Student: The target is ZnuC, the ATP-binding protein of a bacterial high-affinity zinc uptake system: MSNAISIQDLHVSYYGNEAVKGVSLSIDTGNLVGIIGPNGAGKSTLLKSMLNLIPLDKGNVKILGQKVKDVRKKIAYVPQRNDIDWDFPITVLDAVLIGTYPNLSIFKRPGKKEKEWAYECLQRVGMEDFSKRQIGELSGGQQQRVFLARALAQRAEIFFLDEPFVGVDVTSEETIVKILKELCWQGKTVMVVHHDLSKATSYFNKLILLNKELISYGSTTEVFQSTVIEKAYQGQFAFLTEMGV

The starting binder is a nanobody, numbered sequentially like the target: EVQLLESGGGLVQPGGSLRLSCAASGFGVDAFYMSWVRQAPGKGPEWVSGINGGTDSIYYARSVKGRFTISRDNSKNTLYLQMNSLRAEDTAVYYCARLGPGFLKSSFGFNYDYRGQGTLVTVSS

Tutor: None of these binders has been made or tested, so all structures and outcomes are predictions.

Student: In the first round, does Asn52 to Val weaken the binder?

Tutor: No, predicted binding is about the same. Asn52 hydrogen-bonds to target Asp94 and Tyr101. Valine cannot, but it still rests against Asp94, and the backbone of binder Gly53 picks up a bond to Tyr101, which may compensate. The starting design remains the parent.

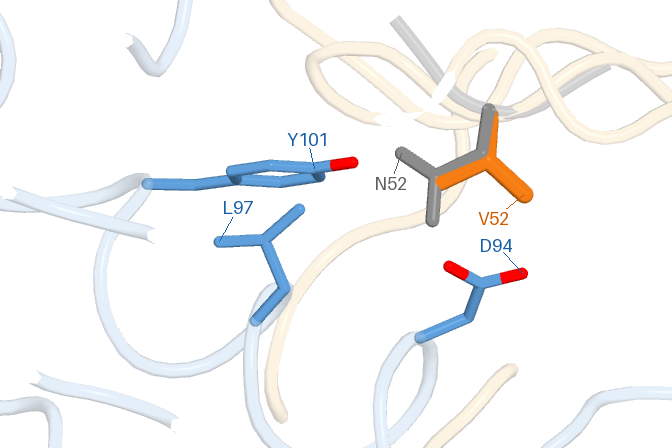
Asn52 to Val is shown with the old side chain gray, the new one orange, and target Asp94, Leu97 and Tyr101 blue. Dashes in these pictures mark polar contacts in a single prediction; the discussion ignores those that don't recur across predictions.

Student: What do Ser57 to Arg and Tyr59 to Leu together do to affinity?

Tutor: They sharply reduce predicted affinity. Both original CDR2 residues hydrogen-bond to target Asp94, and Tyr59 also lies against target Pro89 and Ile90. The variant cannot be placed reliably on the target, so its contacts are unknown, and neither replacement can be singled out.

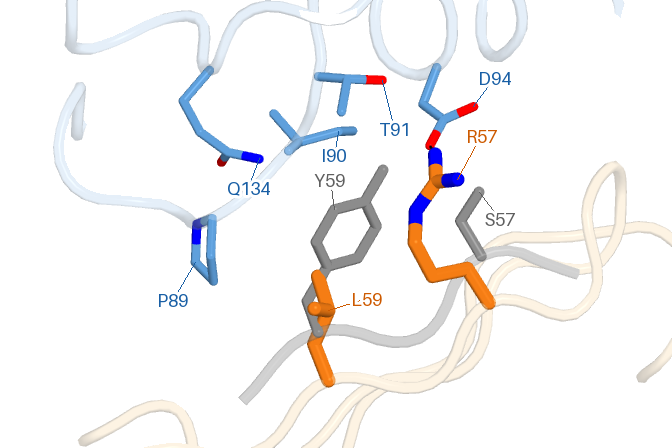
Ser57 to Arg and Tyr59 to Leu are shown with target Pro89, Ile90 and Asp94.

Student: If we introduce Tyr33 to Ile, should we expect improvement?

Tutor: No, expect a decline. This CDR1 ring touches target Phe88, Ile90, Ile98 and Tyr101. Isoleucine keeps the backbone bond to Tyr101 but packs only against Ile98, suggesting that it underfills this hydrophobic patch.

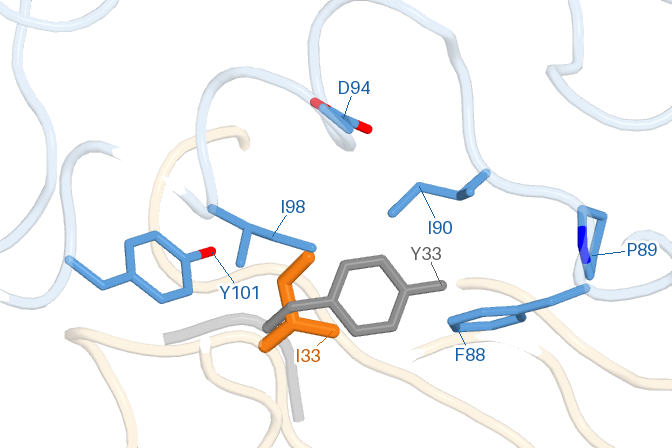
Tyr33 to Ile is shown with target Phe88, Ile90, Ile98 and Tyr101.

Student: Does Phe110 to Met make a weaker binder?

Tutor: Yes, it is predicted to be weaker. The CDR3 ring sits against target Phe88, whereas methionine only grazes target Asp85. Losing the aromatic pairing probably matters, and binder Asn52 and Ser57 also lose hydrogen bonds.

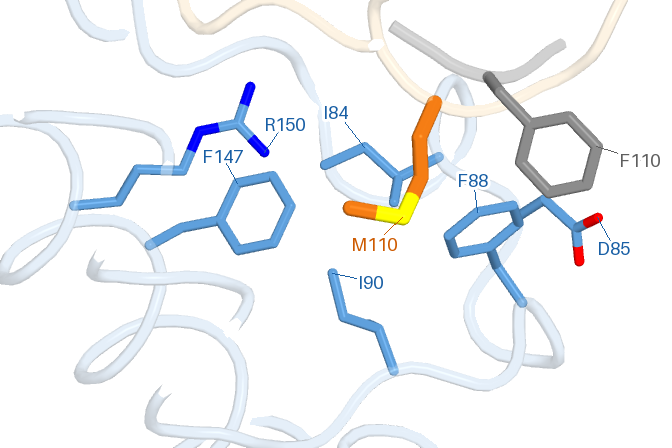
Phe110 to Met is shown with target Asp85 and Phe88.

Student: What does the binder's Leu104 to Gly do to affinity?

Tutor: It raises predicted affinity, and this becomes the parent. Leucine contacts target Pro79, while glycine merely brushes target Leu53. Nearby in CDR3, however, Pro101 gains target Gly99 and Tyr101, and Phe103 gains target Val68. Removing the side chain may let the loop settle closer.

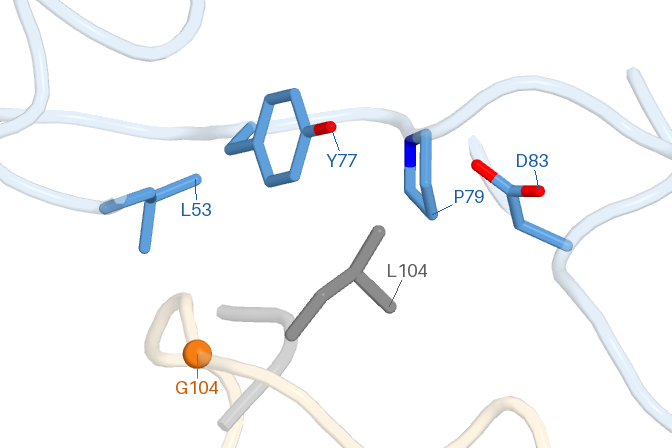
Leu104 to Gly is shown with target Leu53 and Pro79.

Student: Should we expect Tyr59 to Phe to help?

Tutor: No, expect a large decline. Tyr59 lies along target Pro89, Ile90 and Thr91 and hydrogen-bonds to Asp94. Phenylalanine retains only Pro89. Since it lacks just the hydroxyl, the bond to the carboxylate probably anchors the ring.

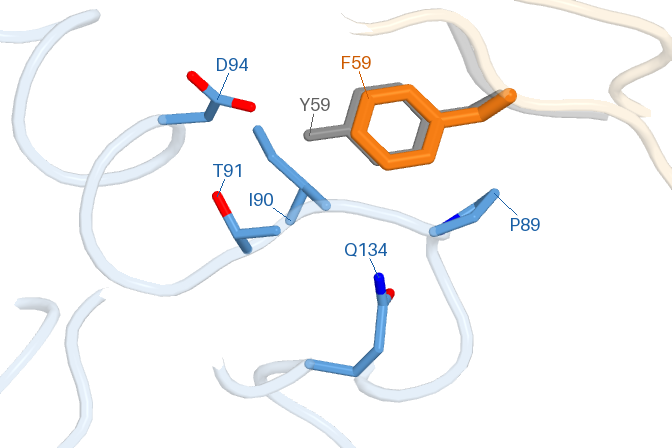
Tyr59 to Phe is shown with target Pro89, Ile90, Thr91 and Asp94.

Student: Does Tyr33 to Phe weaken binding?

Tutor: No, modelled binding is stronger, and this is the new parent. The ring keeps target Ile90 and trades packing against Phe88 and Tyr101 for Asp94 and Ile98. Binder Asp30 also gains a salt bridge to target Arg109. Unlike Tyr59, Tyr33 bonds to the target only through its backbone in the previous parent, so its hydroxyl may be a burden in these largely nonpolar surroundings.

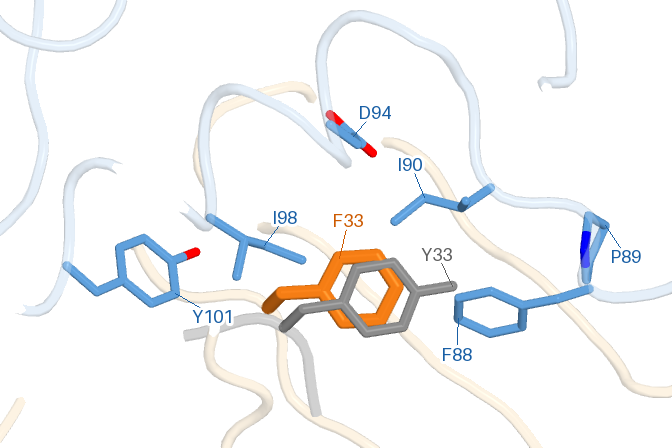
Tyr33 to Phe is shown with target Ile90, Asp94 and Ile98.

Student: How do Asn52 to Val and Ser57 to Asn together affect affinity?

Tutor: Computed affinity rises, and both enter the parent. Val52 gives up a hydrogen bond to target Asp94 but stays against it, while Asn57 preserves serine's bond to that residue. Binder Phe33 gains target Phe88. Val52 alone makes little difference in the starting design, which hints at a role for Asn57, but the parent has changed, so credit stays with the pair.

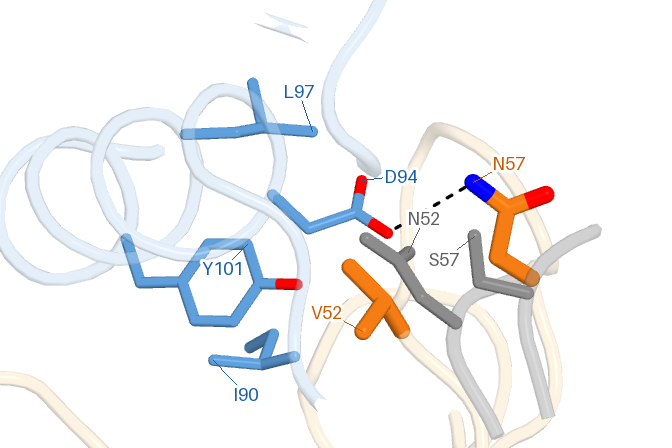
Asn52 to Val and Ser57 to Asn are shown with target Asp94 and Tyr101.

Student: If we introduce Phe32 to Val, should the binder improve?

Tutor: No, a decline is expected. In CDR1, Phe32 spans target Tyr101 and Leu104. Valine touches only Tyr101 and seems too short to bridge them.

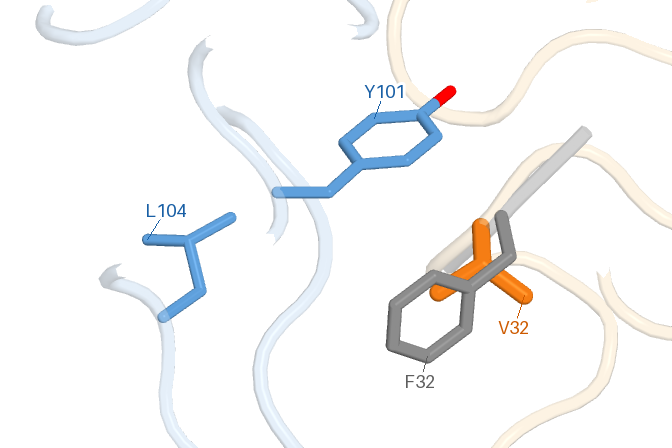
Phe32 to Val is shown with target Tyr101 and Leu104.

Student: Do Phe33 to Val and Asn57 to Lys weaken the binder?

Tutor: Yes, predicted binding is far weaker. Val33 keeps the ring's hydrophobic partners, and Lys57 forms a salt bridge with target Asp94. But the binder shifts, and its Gly53, Gly54 and Thr55 lose their hydrogen bonds, which may outweigh the new charge pair.

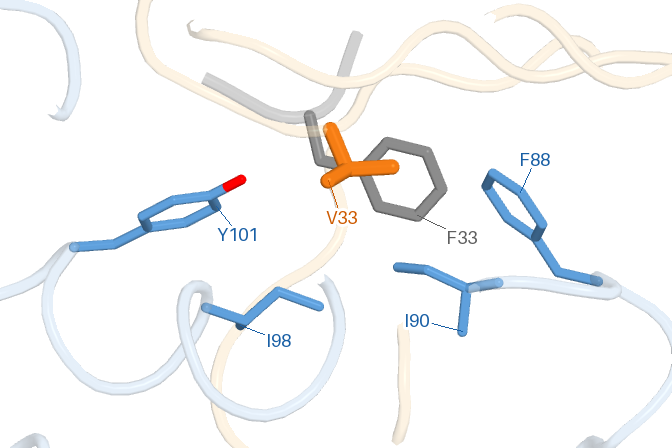
Phe33 to Val is shown with target Phe88, Ile90 and Ile98.

Student: What do Val52 to Phe and Pro101 to Trp do to affinity?

Tutor: They lower it in the prediction. Phe52 keeps target Asp94 and adds Leu97 and Tyr101. Trp101 keeps target Pro102 but exchanges Ile98, Gly99 and Arg150 for Lys73 and Tyr101. Binder Asp30 also loses its salt bridge. Extra bulk at either position may disturb the fit.

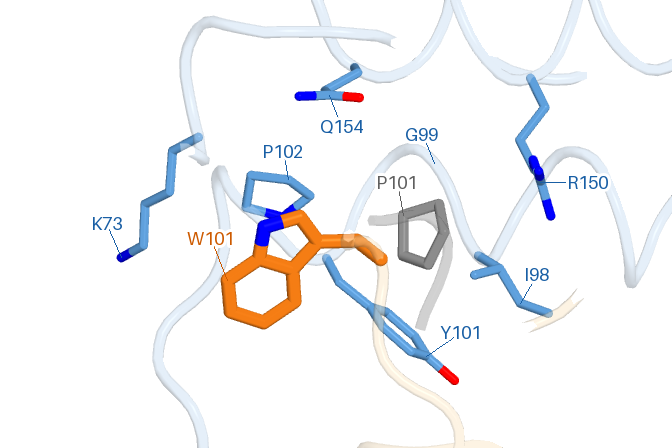
Pro101 to Trp is shown with target Lys73, Ile98, Tyr101 and Pro102.

Student: Should we expect improvement from Phe33 to Val alone?

Tutor: No, expect a steep decline. Valine touches target Ile98 and Tyr101 but loses Phe88 and Ile90, and CDR3 loses backbone bonds to target Asp85 and Arg150. As with isoleucine, a branched chain seems a poor substitute for the ring. The earlier loss with Lys57 therefore need not come from the lysine.

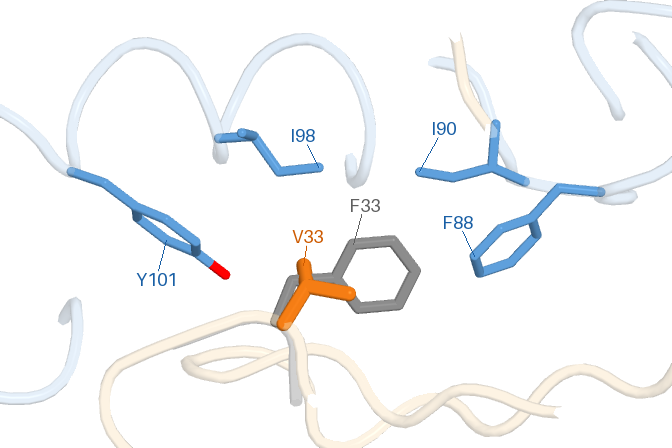
Phe33 to Val is shown with target Phe88, Ile90, Ile98 and Tyr101.

Student: Do Leu99 to Val and Asn111 to His make binding weaker?

Tutor: Yes, weaker as modelled. Either residue at binder position 99 only skims target Ile98 and Tyr101, while His111 meets target Arg72 more fully than asparagine does. The cost may be indirect: binder Phe33 loses target Ile90, and binder Pro101 loses target Ile98 and Gly99.

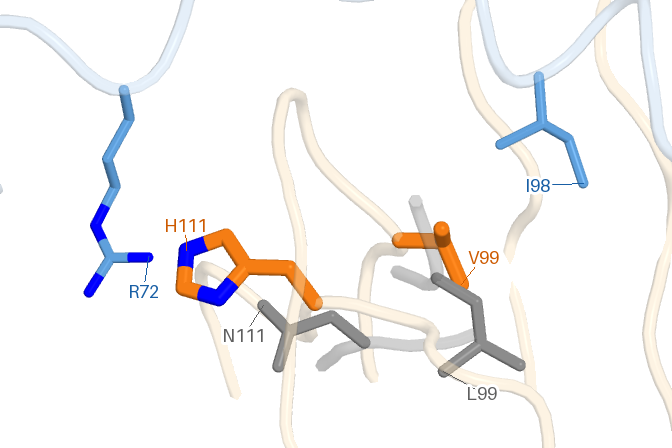
Leu99 to Val and Asn111 to His are shown with target Arg72 and Ile98.

Student: What happens to affinity with Tyr59 to Gln and Pro101 to Tyr?

Tutor: It is predicted to fall greatly. Gln59 retains only target Pro89, losing the hydrogen bonds to Thr91 and Asp94. Of proline's partners, the new tyrosine keeps only target Pro102. Both sites lose contacts, and this round cannot divide the blame.

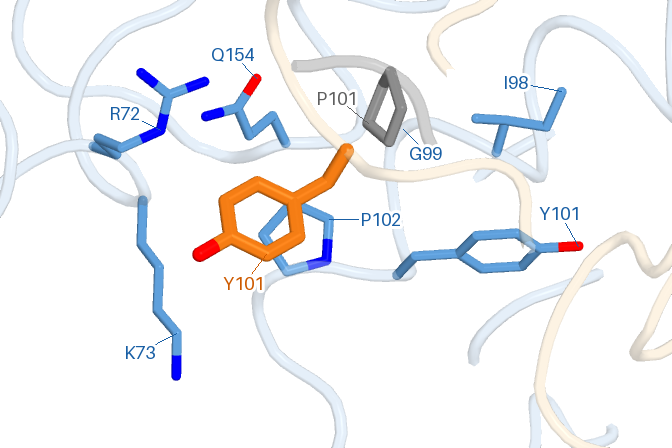
Pro101 to Tyr is shown with target Ile98, Gly99 and Pro102.

Student: If we introduce Phe33 to Trp, should the binder improve?

Tutor: No, expect a large drop. Both rings touch target Phe88, Ile90 and Ile98, so the contacts do not explain it. The larger indole may fit only with strain.

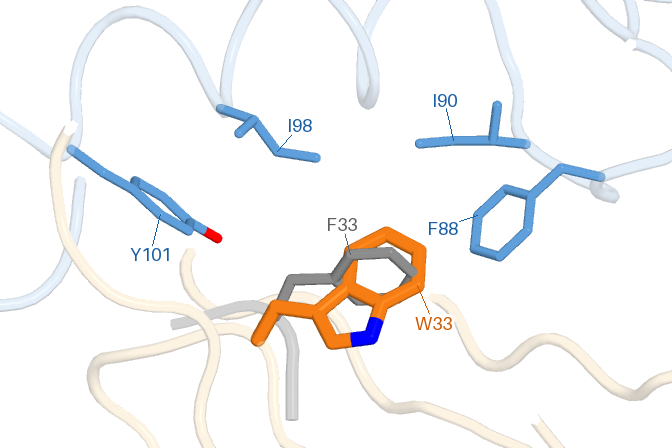
Phe33 to Trp is shown with target Phe88, Ile90 and Ile98.

Student: Do Phe108 to Val and Asn111 to Ser weaken the binder?

Tutor: No, predicted binding is essentially unchanged, and the parent stays. Valine maintains the contact with target Phe88, and serine gives up only a glancing touch on target Arg72, so little appears to be lost.

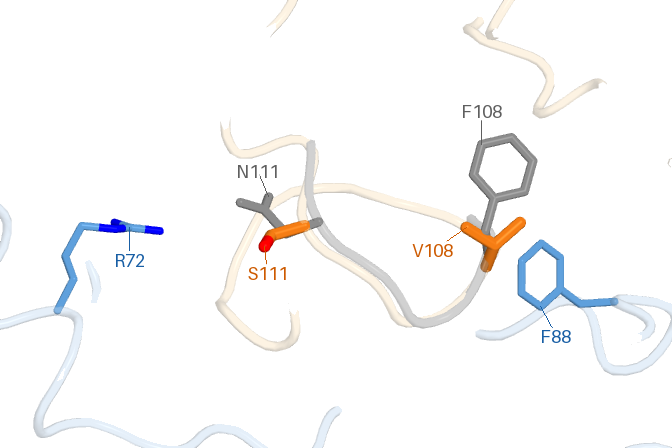
Phe108 to Val and Asn111 to Ser are shown with target Arg72 and Phe88.

Student: Which design is best overall?

Tutor: The one carrying Tyr33 to Phe, Asn52 to Val, Ser57 to Asn and Leu104 to Gly. Its interface is confidently modelled, and it is predicted to bind far better than the start: EVQLLESGGGLVQPGGSLRLSCAASGFGVDAFFMSWVRQAPGKGPEWVSGIVGGTDNIYYARSVKGRFTISRDNSKNTLYLQMNSLRAEDTAVYYCARLGPGFGKSSFGFNYDYRGQGTLVTVSS

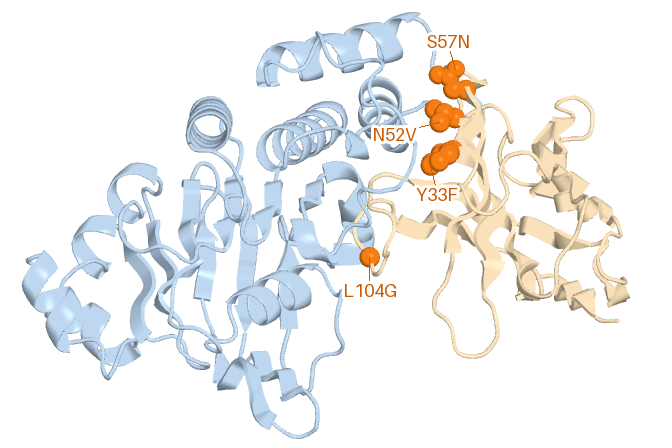
The final complex is shown with the target pale blue, the binder pale orange, and side chains that differ from the start as orange spheres.

Student: What does this target want from a binder?

Tutor: The predictions favor aromatic cover for target Phe88, Ile90 and Ile98, supplied by binder Phe33 and Phe110. Beside that patch, they favor hydrogen-bond donors around target Asp94: binder Tyr59 with its hydroxyl, supported by Thr55 and by Asn57 paired with Val52.

Elsewhere, the favored binder has Phe32 reaching target Tyr101 and Leu104, and a compact Pro101 against target Ile98 and Pro102. It also has a glycine at 104, next to Phe103, which lies against target Leu51, Leu53 and Tyr77.

The predictions argue against branched side chains or tryptophan at binder position 33, against giving up the rings at 32 and 110, and against replacing Tyr59. Long cationic residues at 57, large rings at 101, and Val99 with His111 also look unfavorable, though that evidence comes only from paired replacements.